The target, a PPC domain-containing protein from Gammaproteobacteria: MKLHNICKSVCLFLLLSPAGFAAGRHINVEFDRGQSSVHYSGEVRGNDYDVYTFSARKGQKVQAVISAGGVYGYLFGPGISDSVSLDKYSPDVDGDGMYILPESGKYELRVLQTRNDARRNKVKKYDIDILVK

The starting design, a 76-residue minibinder: GEEEAKKLFRELIRLIFEGRLEELREAIIRFVKYLKRNESPETAERWVNRFKAMYREYGDPDFDGEAVAEEALAEQ

This is the structural model for those sequences.
């Protein structure tokens, strides 16, 4: 009976839980030198969501284009009282699909599926392109 | 004006994503009635078409939100 064996078993159960790799990744958005856009792939399971973080200055523009039906992005950050949908139908994006950032600071883009799909335990793979310029 | 239409549309987006179908029906009707009373027919049609396109992508297939909007738009 070794304490670290018990700890390994507990960690294994946590890693084997449904929330393991589908339990919301946190990605710090990093652009290659001289680039203002970047590509990621992911998946959303049930009510889980991925978080993409980036820092930006007031007046910069952000766009997120997601390649899966029923998967959407909500932006949170300084100067945003609730959240802003970055979906192309959002009234807060301009004709180019860009949202103008209201304050300088750190922003979170959460990528999730609709509640109805989550309630049905759907698993959706997605691709996302994030532009900050 | 445009700010009120945006506010009502943000609420539609939220209700769709959160799957709150009972509130969604009433909110669609309220939105379309607001548009008919306060916007040109052309502007109202653009907003309703925008809603319908959004609903096709994100809406619950068991609730015909497009039909609710169309019926409200056609009603006197």
């Amino acid at each position: 009976m070794k304490l670290h064996n018990i700890c390994k078993s507990v960690c294994l159960f946590l890693l084997l839980s449904p929330a393991g790799f589908a339990a919301g990744r946190h990605i710090n958005v990093e652009f290659d030198r001289g680039q203002s856009s970047v590509h990621y792939s992911g998946e959303v399971r049930g009510n889980d969501y991925d978080v993409y973080t980036f820092s930006a200055r007031k007046g910069q523009k952000v766009q997120a284009v997601i390649s899966a039906g029923g998967v959407y992005g909500y932006l949170f950050g300084p100067g945003i009282s609730d959240s802003v949908s970055l979906d192309k139908y959002s009234p807060d994006v301009d004709g180019d699909g860009m949202y103008i950032l209201p304050e300088s600071g750190k922003y979170e883009l959460r990528v999730l599926q609709t509640r109805n799909d989550a309630r049905r335990n759907k698993v959706k793979k997605y691709d996302i392109d994030i532009l900050v310029k | 004006g445009e700010e009120e239409a945006k506010k009502l549309f943000r609420e539609l987006i939220r209700l769709i994503f959160e799957g709150r179908l009972e509130e969604l029906r009433e909110a669609i009707i309220r939105f379309v009635k607001y548009l008919k009373r306060n916007e040109s027919p052309e502007t109202a049609e653009r907003w309703v078409n925008r809603f319908k396109a959004m609903y096709r992508e994100y809406g619950d297939p068991d609730f015909d939100g497009e039909a609710v909007a169309e019926e409200a738009l056609a009603e006197q």

The site spans the target's strand residues Tyr72 and Tyr74, loops carrying Gly70, Thr114 and the stretch from Asp82 to Asp92, and a helical patch with Arg115, Asn116, Arg119 and Arg120. The binder meets it with helix 1, helix 3 and adjoining loops. Every structure and effect on binding here is a model's estimate, and none has been measured. Each variant edits the parent, the best binder design so far.

We begin with Lys6→Phe in helix 1, which gives a poorer predicted binder. Both side chains lie against the target's Pro91, so the ring finds no new partner. The contacts leave the drop unexplained.

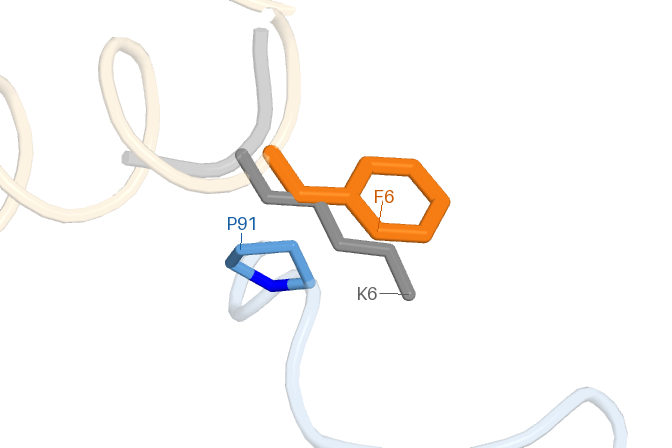
Lys6→Phe beside the target's Pro91, with the old side chain gray, the new one orange and target residues blue. Here and below, any dashes link polar atoms that lie close in one sampled model; the text goes by what most predictions agree on, which may be fewer bonds.

Glu18→Gly with Tyr58→Arg also makes a poorer predicted binder. In helix 3, Tyr58 rests against the target's Gly70, Asp87, Tyr89 and Thr114 and hydrogen-bonds to Asp87. Arginine forms a salt bridge to Asp87 and touches Tyr72, but gives up that broad packing. Gly18 gains a backbone hydrogen bond to the target's Arg115, though glycine tends to loosen a helix. Either edit could be responsible.

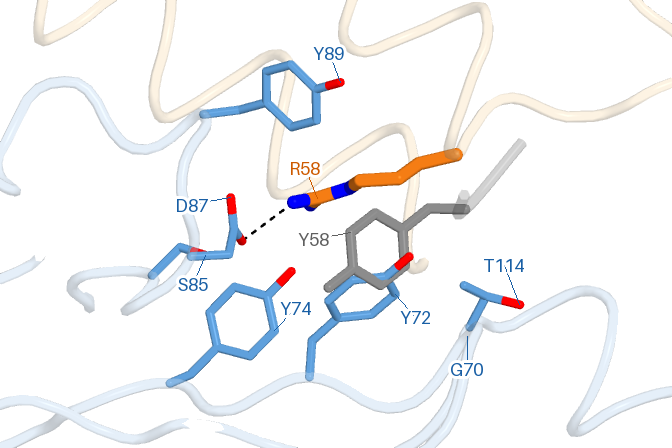
Tyr58→Arg among the target's Gly70, Tyr72, Asp87, Tyr89 and Thr114.

With Arg10→Tyr in helix 1, we get a poorer predicted binder. Tyrosine stays against the target's Pro91 and hydrogen-bonds to Ser90, Asp92 and the Ser85 backbone, but arginine's salt bridge to Asp92 is gone. The binder's Lys6 pairs with Asp92 instead, while its Asp60 loses the target's Asn116 and Arg120. The new bonds apparently do not cover these losses.

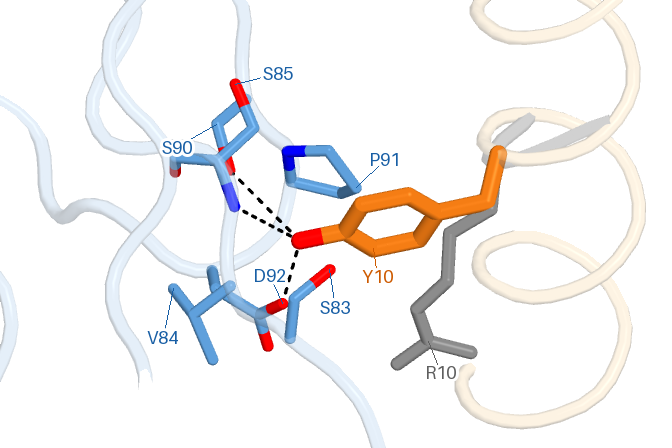
Arg10→Tyr near the target's Ser85, Ser90, Pro91 and Asp92, with the old binder laid onto the new pose.

Arg50→Gln, in helix 3, is a poorer predicted binder than the parent. Arginine hydrogen-bonds to the target's backbone at Tyr89 and Ser90, whereas glutamine only grazes Lys88 and Tyr89. The shorter side chain probably cannot reach those backbone groups.

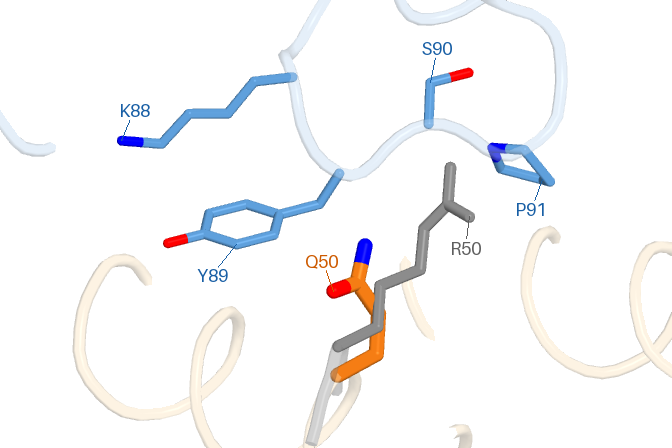
Arg50→Gln beside the target's loop from Lys88 to Pro91.

Next comes Glu57→Lys in helix 3, an about equally good predicted binder. Glutamate sits near the like charge of the target's Asp87, and lysine turns that repulsion into a salt bridge. But it surrenders glutamate's packing and hydrogen bond with the target's Tyr89, so gain and loss may cancel. The starting design remains the parent.

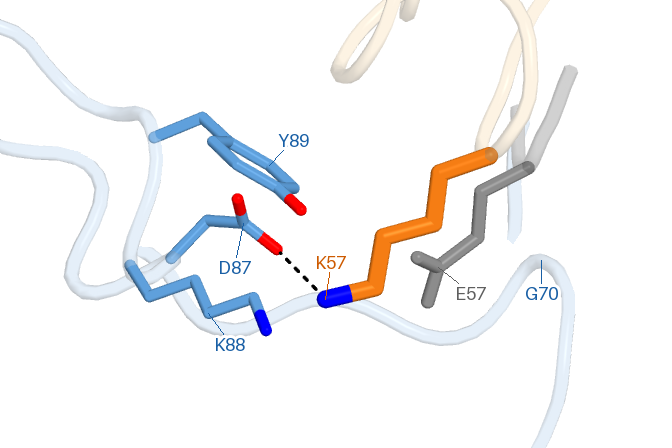
Glu57→Lys near the target's Asp87 and Tyr89.

Arg14→Lys together with Tyr58→Phe yields a better predicted binder. In helix 1, Arg14 only brushes the target's Tyr74, while Lys14 forms a salt bridge with Asp82. Phe58 loses the hydrogen bond to the target's Asp87, yet keeps tyrosine's packing and adds Tyr72. The hydroxyl thus looks dispensable, although we cannot divide the credit between the edits. Both go into the new parent.

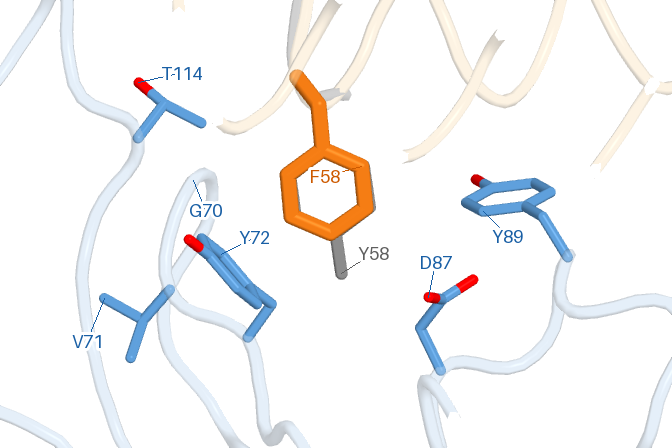
Tyr58→Phe among the target's Gly70, Tyr72, Asp87, Tyr89 and Thr114.

Now take Phe17→Gln with Gly19→Glu: a far poorer predicted binder. Phe17, in helix 1, lies against the target's Tyr72 and Tyr74 and shares a backbone hydrogen bond with Arg115. Glutamine keeps those partners but offers the tyrosines a polar amide in place of a ring. In the following loop, Glu19 gains packing with the target's Arg115 and a salt bridge to Arg119, while the binder's Asp60 loses its bridge to Arg120. The missing ring is a plausible cause, but this pair cannot establish it.

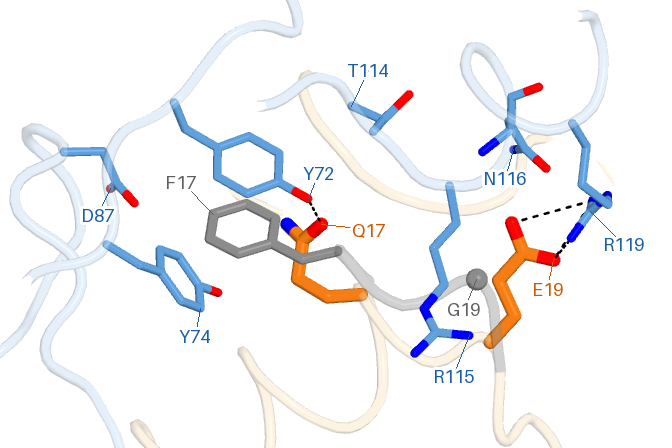
Phe17→Gln and Gly19→Glu with the target's Tyr72, Tyr74, Arg115 and Arg119.

Phe58→Leu on its own produces a far poorer predicted binder. Where phenylalanine nestles among the target's Gly70, Tyr72, Asp87, Tyr89 and Thr114, leucine makes only glancing contact. Being hydrophobic is apparently not enough here; the spot seems to need the reach and flat face of a ring.

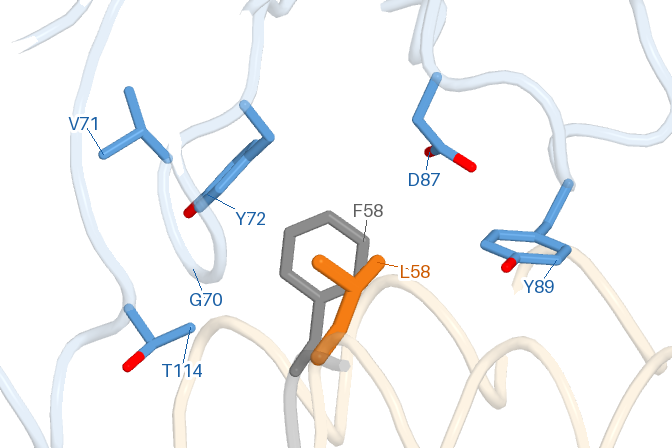
Phe58→Leu among the target's Gly70, Tyr72, Asp87, Tyr89 and Thr114.

Phe17→Leu leaves us with a poorer predicted binder. Leucine still touches the target's Tyr72 and Tyr74, and the backbone bond to Arg115 survives. With the partners unchanged, we can only infer that phenylalanine fits the tyrosines more closely.

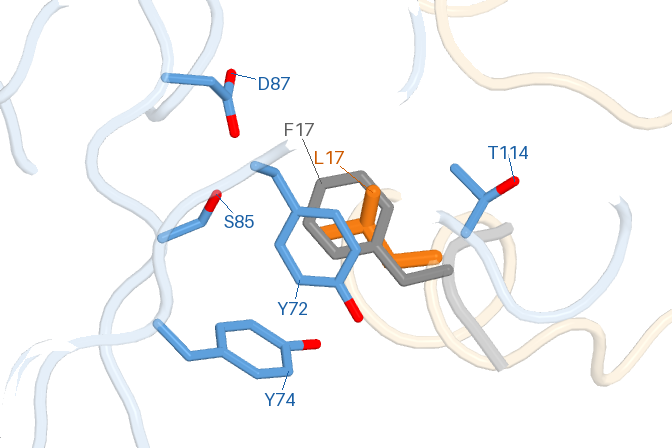
Phe17→Leu against the target's Tyr72 and Tyr74.

The variant Gly19→Asp is a better predicted binder. Glycine hardly engages the target's helical patch, but aspartate lies against Arg115 and Asn116 and forms a salt bridge with Arg119. Elsewhere, the backbone of the binder's Phe58 gains a hydrogen bond to Asn116, and its Pro61 settles against Arg120. An acid suits this arginine-rich surface. Glu19 made the same bridge, which suggests that the earlier drop owed more to Gln17, though glutamate was never tried alone. Asp19 joins Lys14 and Phe58 in the parent.

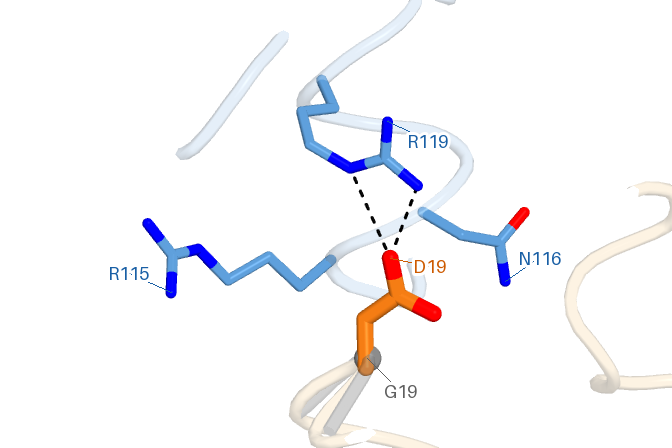
Gly19→Asp beside the target's Arg115, Asn116 and Arg119.

Combining Phe9→Leu and Phe17→Thr gives a poorer predicted binder. In helix 1 of this parent, Phe9 touches the target's Tyr89 and Pro91, and leucine keeps only Pro91. Thr17 stays against the target's Tyr72 and Tyr74 and adds a hydrogen bond to Tyr74. Both edits shrink an aromatic side chain, and either may account for the drop.

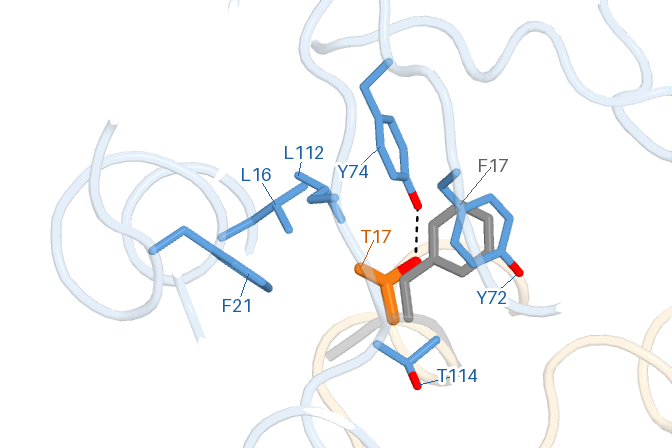
Phe17→Thr near the target's Tyr72, Tyr74 and Thr114, with the old binder laid onto the new pose.

Met54→Phe with Glu71→Ser is neither a better nor a poorer predicted binder. In helix 3, Phe54 keeps methionine's contact with the target's Tyr89 and adds Asp87, but the binder's Phe9 loses Tyr89, so the packing may merely be redistributed. Binder position 71, in helix 4, has no lasting target contact in either form. Neither edit is kept.

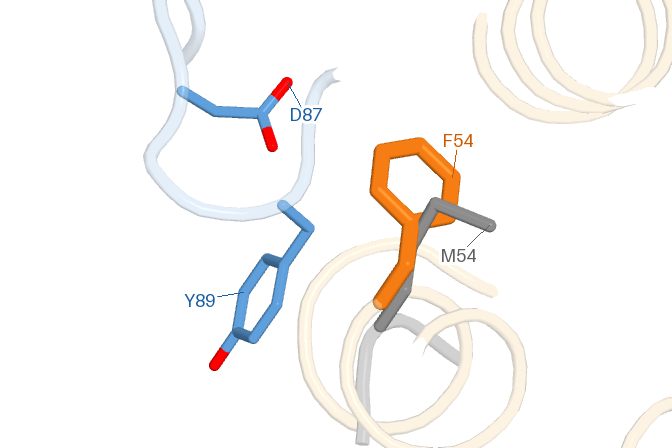
Met54→Phe beside the target's Asp87 and Tyr89.

Ile13→Gln plus Ala72→Val results in a far poorer predicted binder. The model cannot place it reliably on the target, so we have no new contacts to read. In the parent, Ile13 of helix 1 only skims the target's Ser85, Ser90 and Pro91, and Ala72 of helix 4 makes no consistent contact. Either edit might disturb the binder's own packing, but that is conjecture.

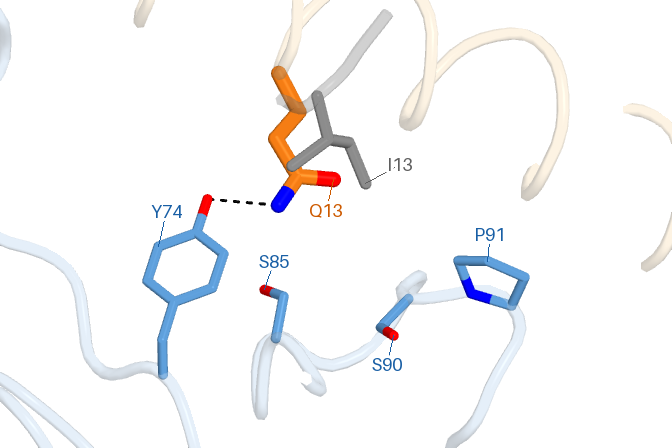
Ile13→Gln near the target's Tyr74, Ser85, Ser90 and Pro91.

From Phe17→Trp and Asp62→Glu comes a poorer predicted binder. Tryptophan retains the target's Tyr72, Tyr74 and the backbone bond to Arg115, and also reaches Ser85. In the loop after helix 3, Glu62 preserves the salt bridge to the target's Arg120. Meanwhile the binder's Phe9 loses the target's Tyr89. The larger ring may nudge helix 1, though the second edit could also contribute.

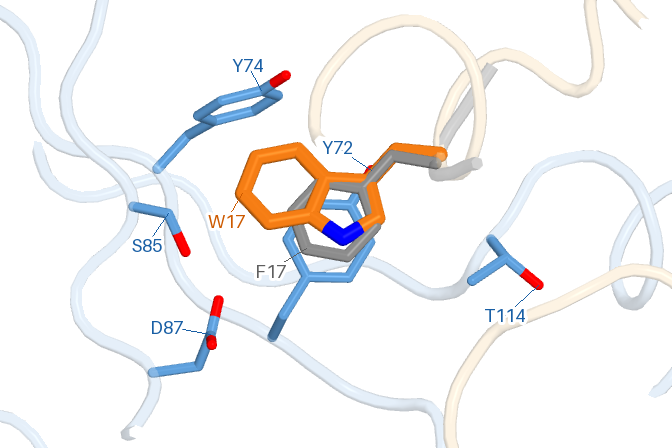
Phe17→Trp with the target's Tyr72, Tyr74 and Ser85.

Ala67→Gly, in helix 4, makes a comparable predicted binder. Neither residue holds any steady contact with the target, which fits the lack of change. The parent stays.

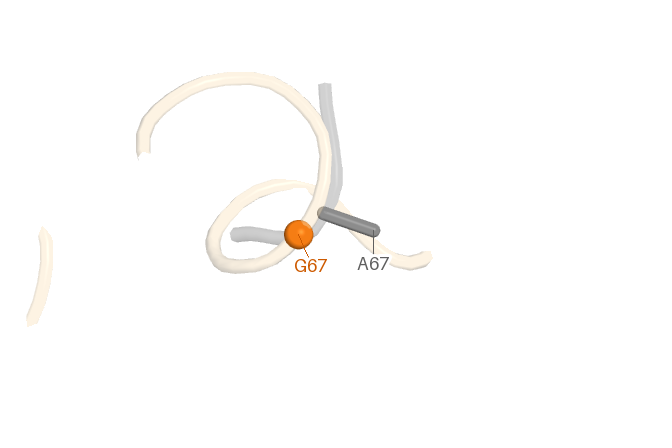
Ala67→Gly, with no target residue close enough to draw.

With Phe17→Val, the result is a poorer predicted binder. Valine touches the target's Tyr72, Tyr74 and Thr114 and keeps the backbone bond to Arg115, so the list of partners does not explain the drop. As with leucine, a smaller aliphatic group probably covers the tyrosines less well.

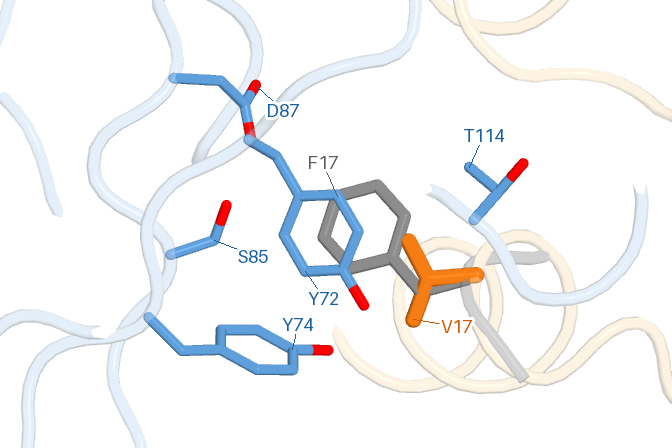
Phe17→Val near the target's Tyr72, Tyr74 and Thr114.

The best design overall carries Arg14→Lys, Gly19→Asp and Tyr58→Phe. It is a far better predicted binder than the start, and its interface is modelled with confidence.

Its sequence: GEEEAKKLFRELIKLIFEDRLEELREAIIRFVKYLKRNESPETAERWVNRFKAMYREFGDPDFDGEAVAEEALAEQ

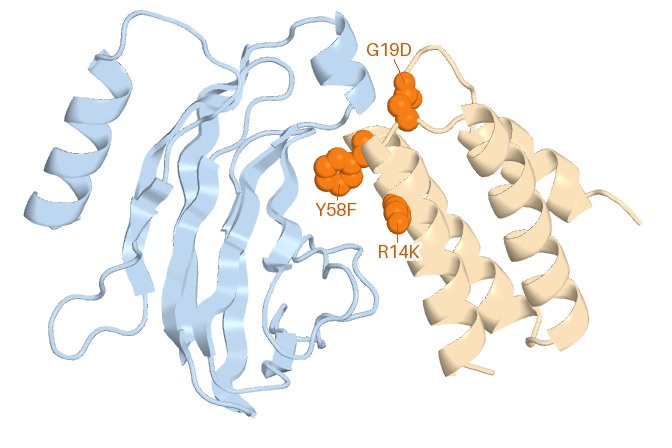
The final complex, with the target pale blue, the binder pale orange and side chains that differ from the start as orange spheres.

So what does this target want? The predictions favor phenylalanine at binder position 17, against the target's Tyr72 and Tyr74, and at 58, between Tyr72, Tyr89 and their neighbors. They favor acids facing the target's arginine patch: Asp19 toward Arg119, alongside Asp60 and Asp62 toward Arg120. Basic side chains suit the target's long loop, with Arg10 paired to Asp92, Lys14 to Asp82, and Arg50 reaching the backbone of Tyr89 and Ser90. The binder's Phe9, Met54 and Glu57 complete the packing around the target's Tyr89.

The predictions argue against trading either central phenylalanine for an aliphatic side chain, replacing Arg50 with glutamine, or putting an aromatic at binder position 6 or 10. Polar or bulkier residues at 17, and changes at 13 and 72, call for caution, though these were tried only in pairs. Above all, they favor a new salt bridge when it leaves the existing packing intact.